# Designing a minibinder for uS10c

The target is small ribosomal subunit protein uS10c from Rhodymeniophycidae.

Target sequence: MEQTIENKVRIRLKTYEPKLLTTSCNNIINTINRTEAKIIGPMSMPTKRKIYCVLRSPHVDKDSREHFEIRIYTKIIDVHKPSSTTVDALMKLSIPAGVDVEVKI

Starting binder sequence: SNYSEEDKQIAPNISIIAAVMFAAGEKNAYEKAKKLVYEKIKDPEVRKEGLKIVEEIKERHDNQ

The predicted pose of the binder on its target:
């Protein structure tokens, strides 16, 4: 029997806007669910926080540093056993601007 | 700072489609994925990034 190491694609979606992430994730899931491919997820990853210290006045005023926080929201979708039908369905997929997509095989 | 809105929407789609082509065992997936990049992306800089992603997906697939 074929090893359970399956033909798998992991789709990672990152954005600064959580509502945009949810909409995009659902769109991808709905598109793929029309085919025989199997979906695991969506899985939410811990939100990344990046803190930036701006206006370096390095020699004058270290106690008045301003900090900016940026939050990055991430969801993961695993697609198992995709087929040519899955490829055809994804041709019509639209992902809005502001959503960053990473894929892994 | 700006981006081609059309190309940004297309590039993420292309990454998913290319990965699925390889995972599905599409015949000539590499050539098909490259053709998709050229057909959907007009901006040469974004096109370069799309081709780079296709190469990375191919490399991972071939090394499995």
């Amino acid at each position: 029997m074929e090893q359970t190491i399956e033909n798998k694609v992991r789709i990672r979606l990152k954005t600064y806007e959580p509502k945009l992430l949810t909409t995009s994730c659902n769109n991808i899931i709905n598109t793929i669910n029309r085919t025989e491919a199997k979906i695991i997820g969506p899985m939410s990853m811990p939100t990344k926080r990046k803190i930036y210290c701006v206006l370096r006045s390095p020699h004058v005023d270290k106690d008045s540093r301003e900090h900016f926080e940026i939050r990055i929201y991430t969801k993961i979708i695993d697609v198992h056993k995709p087929s040519s039908t899955t490829v055809d369905a994804l041709m019509k997929l639209s992902i809005p601007a502001g959503v960053d997509v990473e894929v892994k095989i | 700072s700006n981006y081609s809105e059309e190309d940004k929407q297309i590039a993420p789609n292309i990454s998913i489609i290319a990965a699925v082509m390889f995972a599905a065992g599409e015949k000539n997936a590499y050539e098909k994925a490259k053709k998709l990049v050229y057909e959907k992306i007009k901006d040469p800089e974004v096109r370069k990034e799309g081709l780079k992603i296709v190469e990375e997906i191919k490399e991972r697939h071939d090394n499995q």

All structures and effects on binding described here are computed predictions, not measurements.

## The binder's first helix and its neighbours

What happens with N13Q and A23V, both in the binder's first helix? Asn13 hydrogen-bonds to the backbone of target Leu93 and Ile95, and Ala23 touches target Pro82.

Prediction: The pair is predicted to improve binding, and this mutant becomes the running best. Gln13 bonds to the backbone of target Leu90, Met91 and Leu93, while Val23 reaches target Asn7, Lys8, Val9 and Ile105 as well as Pro82. Valine may fill space that alanine leaves empty, though either mutation could supply the gain.

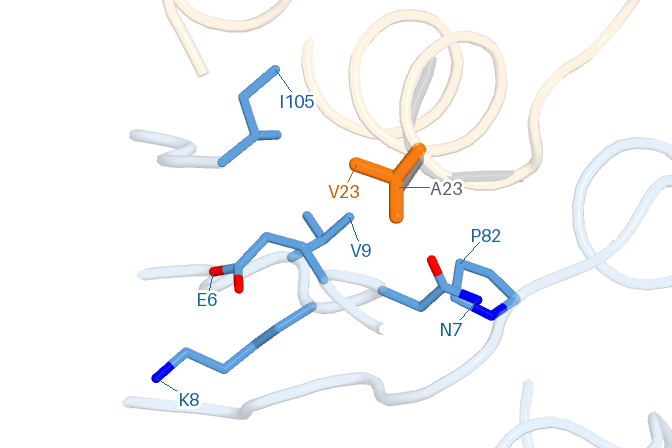
A23V, with the old side chain in gray, the new one in orange, and target residues including Asn7, Val9, Pro82 and Ile105 in blue. Throughout, dashed lines are the polar contacts of just the one model drawn; some don't hold up in repeat predictions, and the text doesn't count them.

How do I16E and L36F fare? Binder Ile16 lies against target Ile11, Leu90 and Val101, while Leu36, in the binder's second helix, meets target Met91.

Prediction: This mutant is expected to be a far weaker binder, and it cannot be placed reliably on the target. Burying a carboxylate among hydrophobic side chains is the likely problem, although the bulkier Phe36 may contribute.

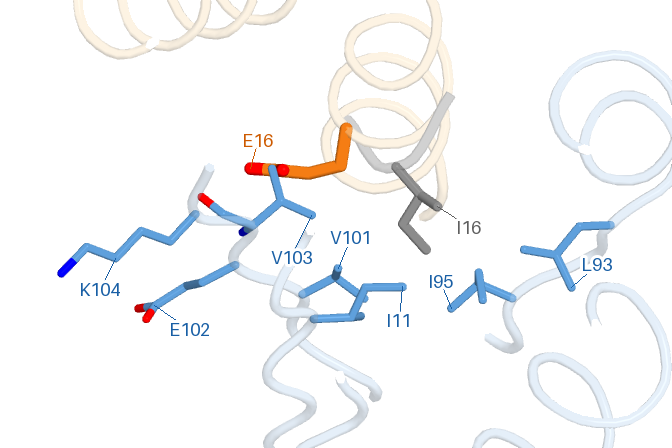
I16E laid onto the earlier design's pose, near target Ile11, Leu93, Val101 and Val103.

What about I17W with R60I? Binder Ile17 rests on the target helix at Leu90 and Met91, and Arg60, in the binder's third helix, touches target Ile105.

Prediction: Together they are predicted to impair binding severely. Both positions keep their partners, and Trp17 adds a hydrogen bond to the backbone of target Leu90, but binder Gln13 loses its bonds to target Leu90 and Met91. The large indole may disturb the fit between the helices.

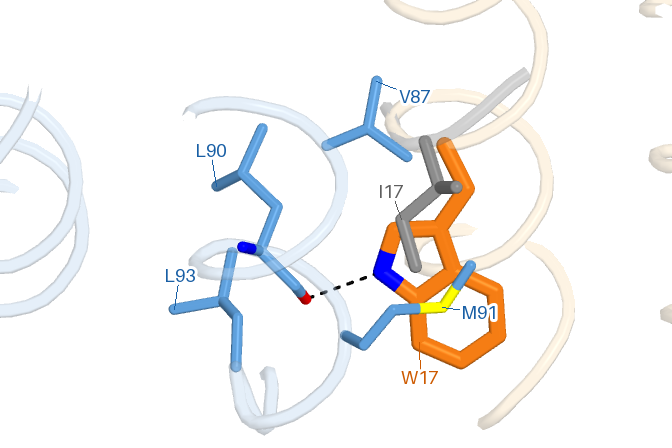
I17W beside target Val87, Leu90, Met91 and Leu93.

And if the mutations are I17V and K40E? The first shortens the side chain facing target Leu90 and Met91. The second reverses a charge in the binder's second helix that has no lasting target contact.

Prediction: Binding is expected to stay about the same, so the running best stands. Val17 keeps both partners and Glu40 stays off the target, while binder Gln13 loses its bond to target Leu93. Isoleucine's extra carbon appears dispensable here.

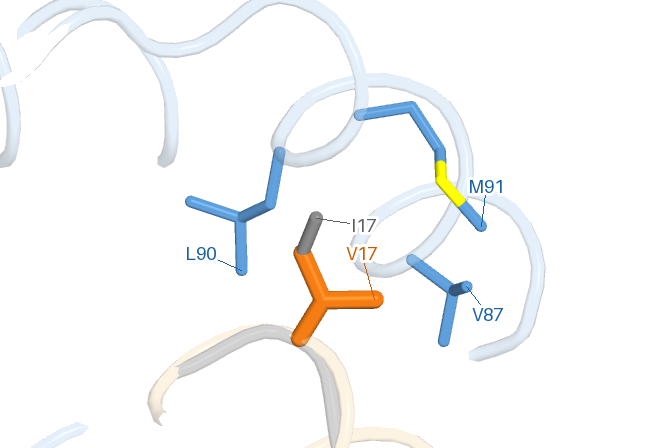
I17V with target Val87, Leu90 and Met91.

What follows from Q9E and Q13I? Binder Gln9 touches target Ala97, and binder Gln13 hydrogen-bonds to the backbone of target Leu90, Met91 and Leu93.

Prediction: Little change in binding is predicted, and neither mutation is kept. Glu9 still meets target Ala97, while Ile13 lies along target Leu93, Ser94 and Ile95. Nonpolar contact with this loop may compensate for the lost hydrogen bonds.

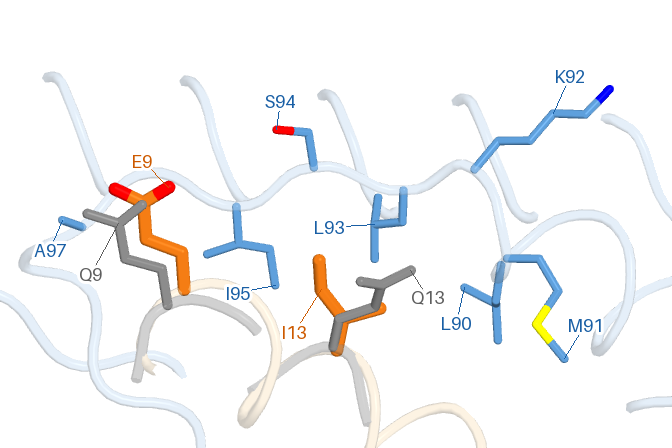
Q13I and Q9E beside the target stretch from Leu90 to Ile95, and target Ala97.

## Around target Pro82 and Ile105

What do V23I and Q64Y do? Binder Val23 sits among target Asn7, Lys8, Val9, Pro82 and Ile105. Gln64, the binder's terminal residue, hydrogen-bonds to the backbone of target Ile105.

Prediction: A weaker binder is expected. Ile23 keeps valine's partners, but Tyr64 only grazes target Ile105, and binder His61 loses touch with it. A looser hold on the target's end could explain the result, as could crowding at binder position 23.

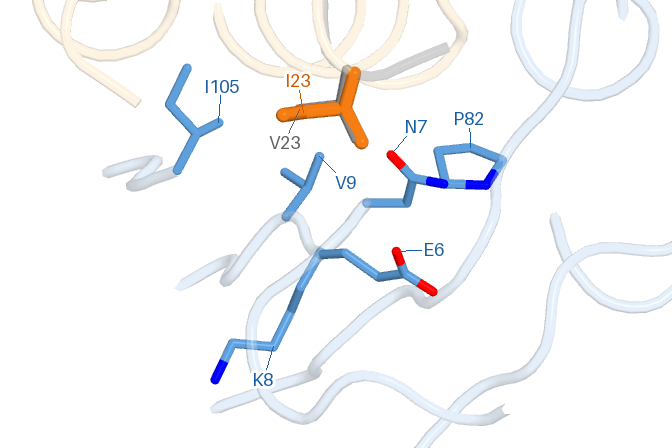
V23I among target Asn7, Lys8, Val9, Pro82 and Ile105.

How does the binder's third helix respond to I57R and R60Y? Its Ile57 contacts target Val103, and its Arg60 contacts target Ile105.

Prediction: These mutations are predicted to impair binding greatly. Arg57 bonds to the backbone of target Val103 and Tyr60 stays against target Ile105, but the first helix loses contacts, including the bond from Gln13 to target Leu90. A long, charged side chain at a nonpolar site may shift the whole binder.

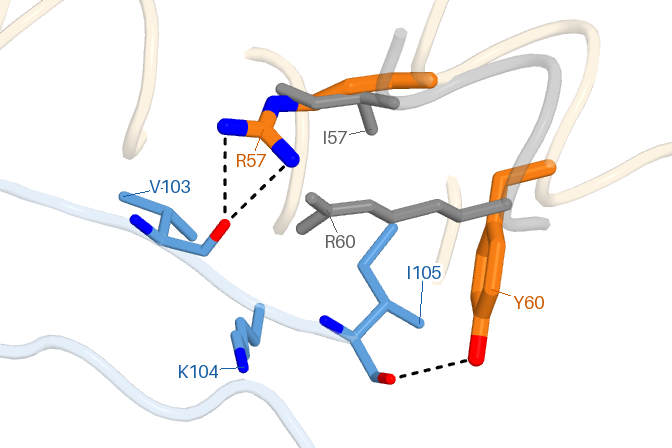
R60Y and I57R next to target Val103, Lys104 and Ile105.

What would you expect of A24F with H61M? Binder Ala24 touches target Ser83, and binder His61 touches target Ile105.

Prediction: The mutant is expected to be a weaker binder. Met61 keeps its partner, and Phe24 spreads over target Pro82, Ser83, Ser84 and Val87. However, binder Glu26 no longer lies against target Ser84 and Val87, and binder Arg60 leaves target Ile105. The ring may gain its contacts by displacing a neighbour.

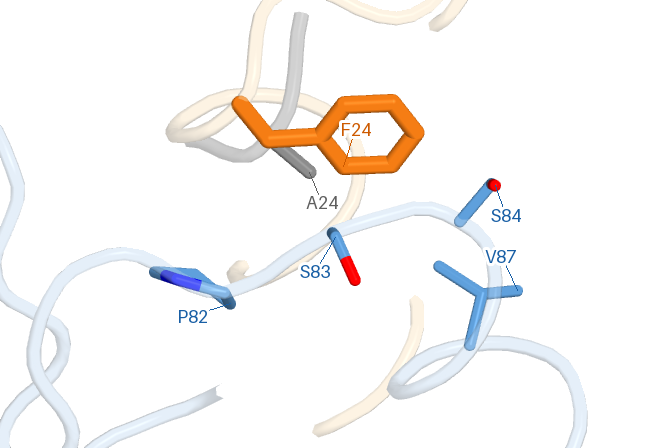
A24F beside target Pro82, Ser83, Ser84 and Val87.

Where do M21S and V23F lead? Binder Met21 covers target Val87, while binder Val23 occupies the niche bordered by target Val9, Pro82 and Ile105.

Prediction: The combination is predicted to impair binding sharply, and no dependable arrangement of the complex emerges. Phenylalanine may be too large for the niche, and serine probably leaves target Val87 less covered. The two effects cannot be separated.

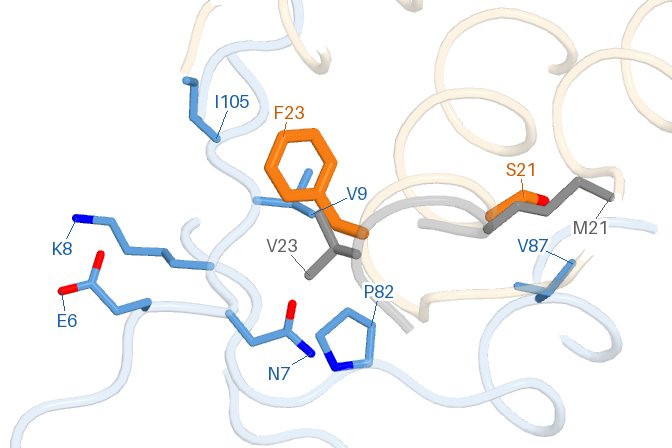
V23F and M21S with target Val9, Pro82, Val87 and Ile105.

## The hydrophobic centre and the target helix

What is the effect of I16K with Q64A? Binder Ile16 faces target Ile11, Leu90 and Val101, and binder Gln64 bonds to the backbone of target Ile105.

Prediction: A much weaker binder is expected, with no trustworthy bound position. Alanine cannot make a side-chain hydrogen bond, which may cost something. Still, mutants with either charge at binder position 16 fare alike, suggesting that this site needs a nonpolar residue.

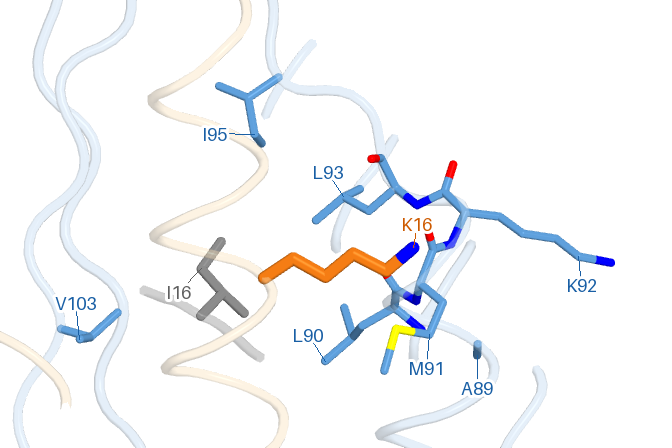
I16K laid onto the earlier design's pose, near target Leu90, Leu93, Ile95 and Val103.

How about I17F and E26T? Binder Ile17 meets target Leu90 and Met91. Glu26, in the loop after the binder's first helix, hydrogen-bonds to target Ser84 and leans on both Ser84 and Val87.

Prediction: This pair is predicted to impair binding heavily. Phe17 touches target Val87 and Met91 but leaves Leu90, and Thr26 hardly reaches target Val87. As in the tryptophan mutant, binder Gln13 loses its bonds to target Leu90 and Met91, so an aromatic ring may again distort the fit, adding to the losses in the loop.

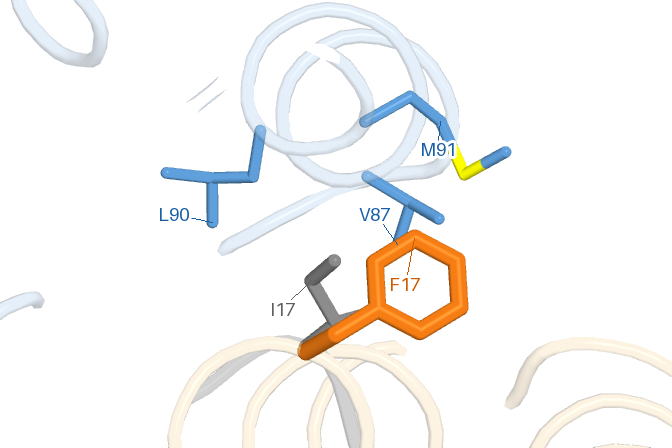
I17F against target Val87, Leu90 and Met91.

What comes of Q13R with V46I? Binder Gln13 bonds to the backbone where the target helix gives way to a loop, while Val46, in the binder's third helix, has no regular target partner.

Prediction: Binding is predicted to be essentially unchanged, and the running best stays. Arg13 keeps a backbone bond and contact with target Leu93, and Ile46 stays clear of the target. Binder position 13 seems to accept quite different chemistries.

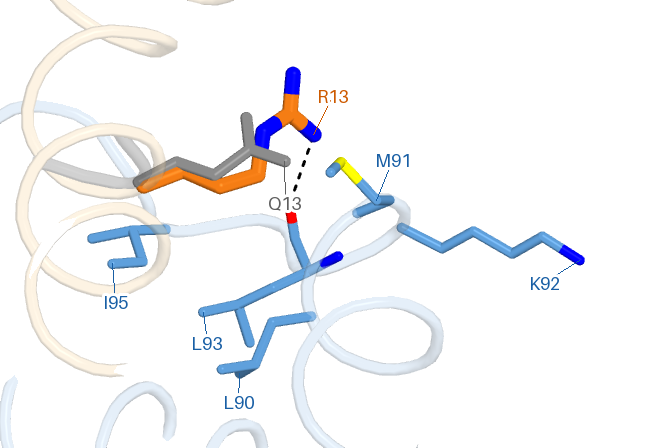
Q13R near target Leu90, Met91, Lys92, Leu93 and Ile95.

What if M21I is paired with V23Y? Binder Met21 contacts target Val87, and binder Val23 nestles between target Val9, Pro82 and Ile105.

Prediction: The result is expected to be a far weaker binder, and its placement on the target is uncertain. Since binder position 21 stays hydrophobic this time, suspicion falls more heavily on the ring at 23, although a branched Ile21 may carry its own cost.

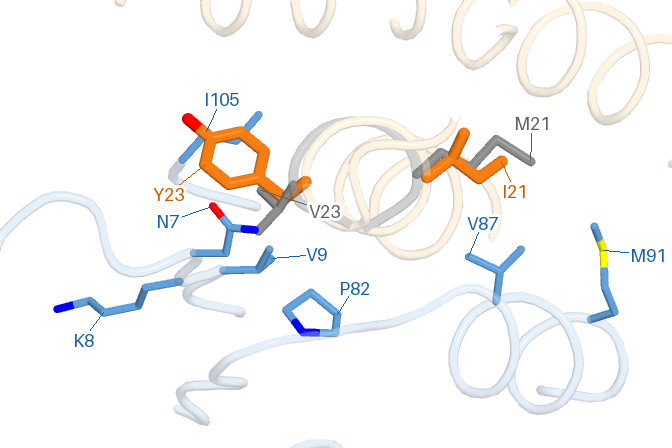
V23Y and M21I with target Val9, Pro82, Val87, Met91 and Ile105.

How do V20I and Q64V compare with the running best? Binder Val20 sits against target Pro82, Thr86, Val87 and Leu90, and binder Gln64 bonds to target Ile105.

Prediction: They are predicted to impair binding. Ile20 keeps its partners and adds target Val9, but Val64 has no stable contact, and binder Arg60 and His61 both come away from target Ile105. As in the Q64Y mutant, a loosened binder tail is a plausible cause.

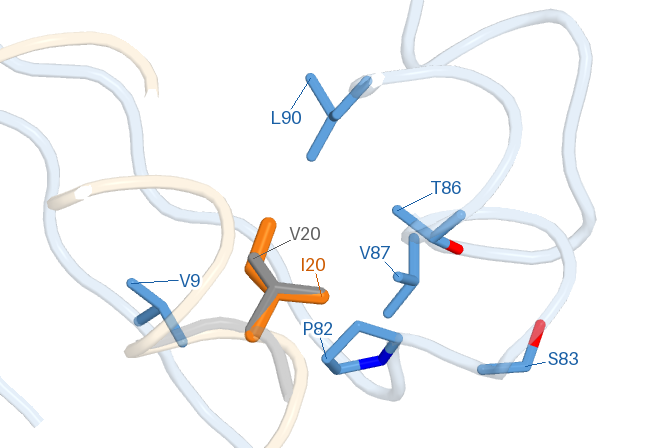
V20I among target Val9, Pro82, Thr86, Val87 and Leu90.

## The binder's loop and third helix

What happens when E26A and I57V shorten two side chains? Binder Glu26 engages target Ser84 and Val87, and binder Ile57 touches target Val103.

Prediction: This mutant is expected to be a much weaker binder. Ala26 loses its hold on the target, and Val57 only brushes target Val103 and Ile105. Although binder Ala19 gains contact with target Ile105, both new side chains seem too short for their sites.

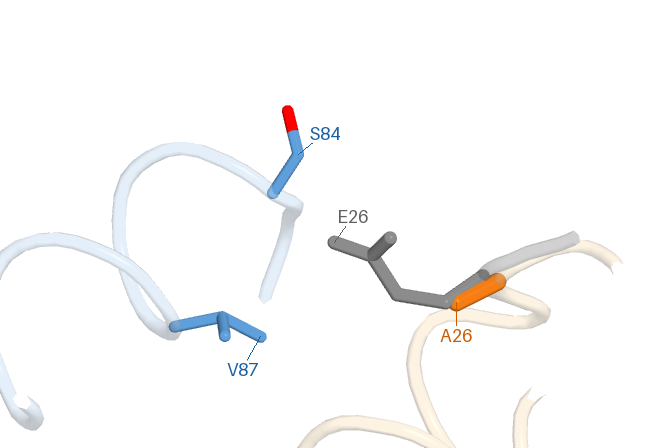
E26A beside target Ser84 and Val87.

And what of two positive charges, V23K and E26R? Binder Val23 lies in the niche by target Val9 and Pro82, and binder Glu26 hydrogen-bonds to target Ser84.

Prediction: The mutations are predicted to impair binding drastically, leaving no credible model of the complex. Lysine would probably have to shed water to enter a largely nonpolar niche, and arginine cannot accept a hydrogen bond as glutamate's side chain does. Either could be responsible.

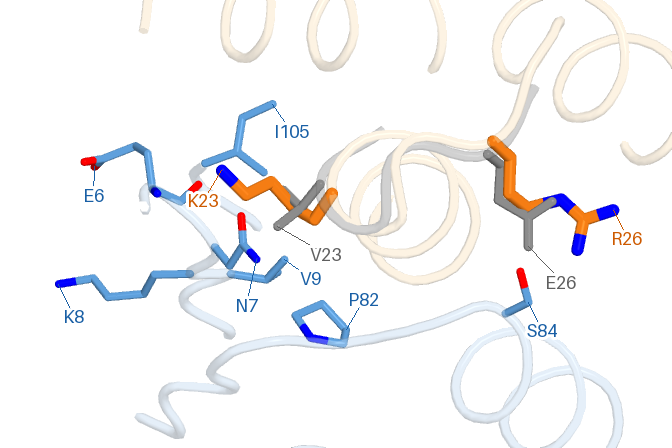
V23K and E26R laid onto the earlier design's pose, near target Lys8, Val9, Pro82, Ser84 and Ile105.

What do you make of K48R with I57L? Both lie in the binder's third helix, where Lys48 has no persistent target contact and Ile57 meets target Val103.

Prediction: A stronger binder is expected, and this mutant becomes the running best. Leu57 touches both target Val103 and Ile105, and binder Phe22 gains contact with that isoleucine as binder His61 loses it. Arg48 stays off the target, so leucine's different branching is the likelier cause, though it is not tested alone.

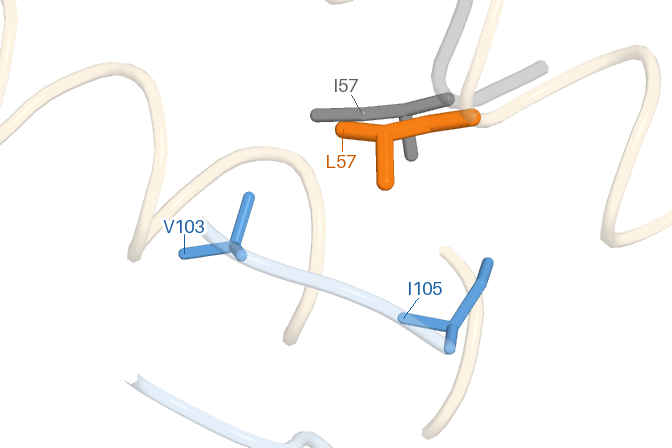
I57L with target Val103 and Ile105.

## The target loops facing the first helix

What results from Q13N and V37I? The first restores the starting residue in place of Gln13, which bonds to the backbone of target Leu90, Met91 and Leu93. Val37, in the binder's second helix, has no consistent target contact.

Prediction: The pair is predicted to impair binding. Asn13 bonds to the backbone of target Leu93 and Ile95 and touches target Ser94 and Ile95, while Ile37 gains no partner. Glutamine, isoleucine and arginine all nestle against target Leu93, so asparagine's lack of that close fit may matter, although an effect of Ile37 within the binder remains possible.

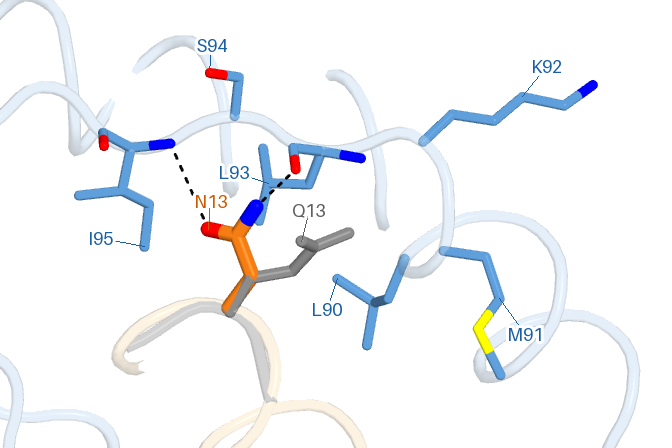
Q13N along the target stretch from Leu90 to Ile95.

How does a mutant with F22M and A24T fare? Binder Phe22 touches target Ile105, and binder Ala24 touches target Ser83.

Prediction: It is expected to be a weaker binder. Met22 keeps its partner and Thr24 adds target Pro82, but binder Val23 loses target Lys8, and binder Glu26 no longer rests on target Ser84 and Val87. The echo of A24F suggests that a larger residue here pushes the binder's loop aside.

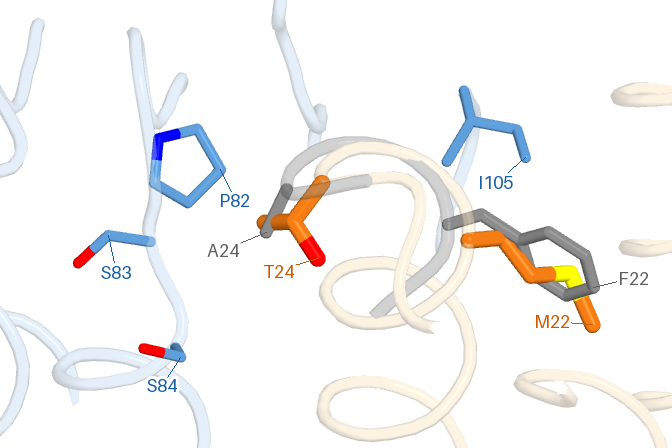
A24T and F22M with target Pro82, Ser83, Ser84 and Ile105.

## The whole interface

The best design overall carries N13Q, A23V, K48R and I57L. It is expected to be a far stronger binder than the starting design, and its interface is modelled with confidence.

Final binder sequence: SNYSEEDKQIAPQISIIAAVMFVAGEKNAYEKAKKLVYEKIKDPEVRREGLKIVEELKERHDNQ

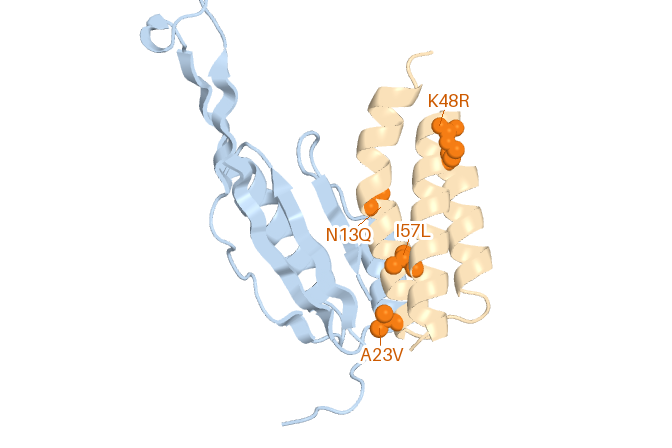
The final complex, with the target in pale blue, the binder in pale orange, and the side chains that differ from the start as orange spheres.

So what does this target want from a binder? Because the mutations come in pairs, lessons about single positions are inferences. The predictions favor an aliphatic face on the first helix: Ile16 against target Ile11, Leu90 and Val101, isoleucine or valine at 17, Val20 and Met21 over target Val87, and a compact valine at 23 between target Val9, Pro82 and Ile105. From the third helix, they favor leucine at 57, spanning target Val103 and Ile105.

Around that core, they favor a small alanine at binder position 24, Glu26 beside target Ser84 and Val87, and Gln64 bonding to the backbone of target Ile105. At binder position 13, glutamine, isoleucine and arginine fare similarly, while asparagine appears less suitable.

The changes to avoid in the binder, on these predictions, are charges at 16, 23 or 57, aromatic rings at 17 or 23, added bulk at 24, and replacements that give up the contacts of Glu26 or Gln64.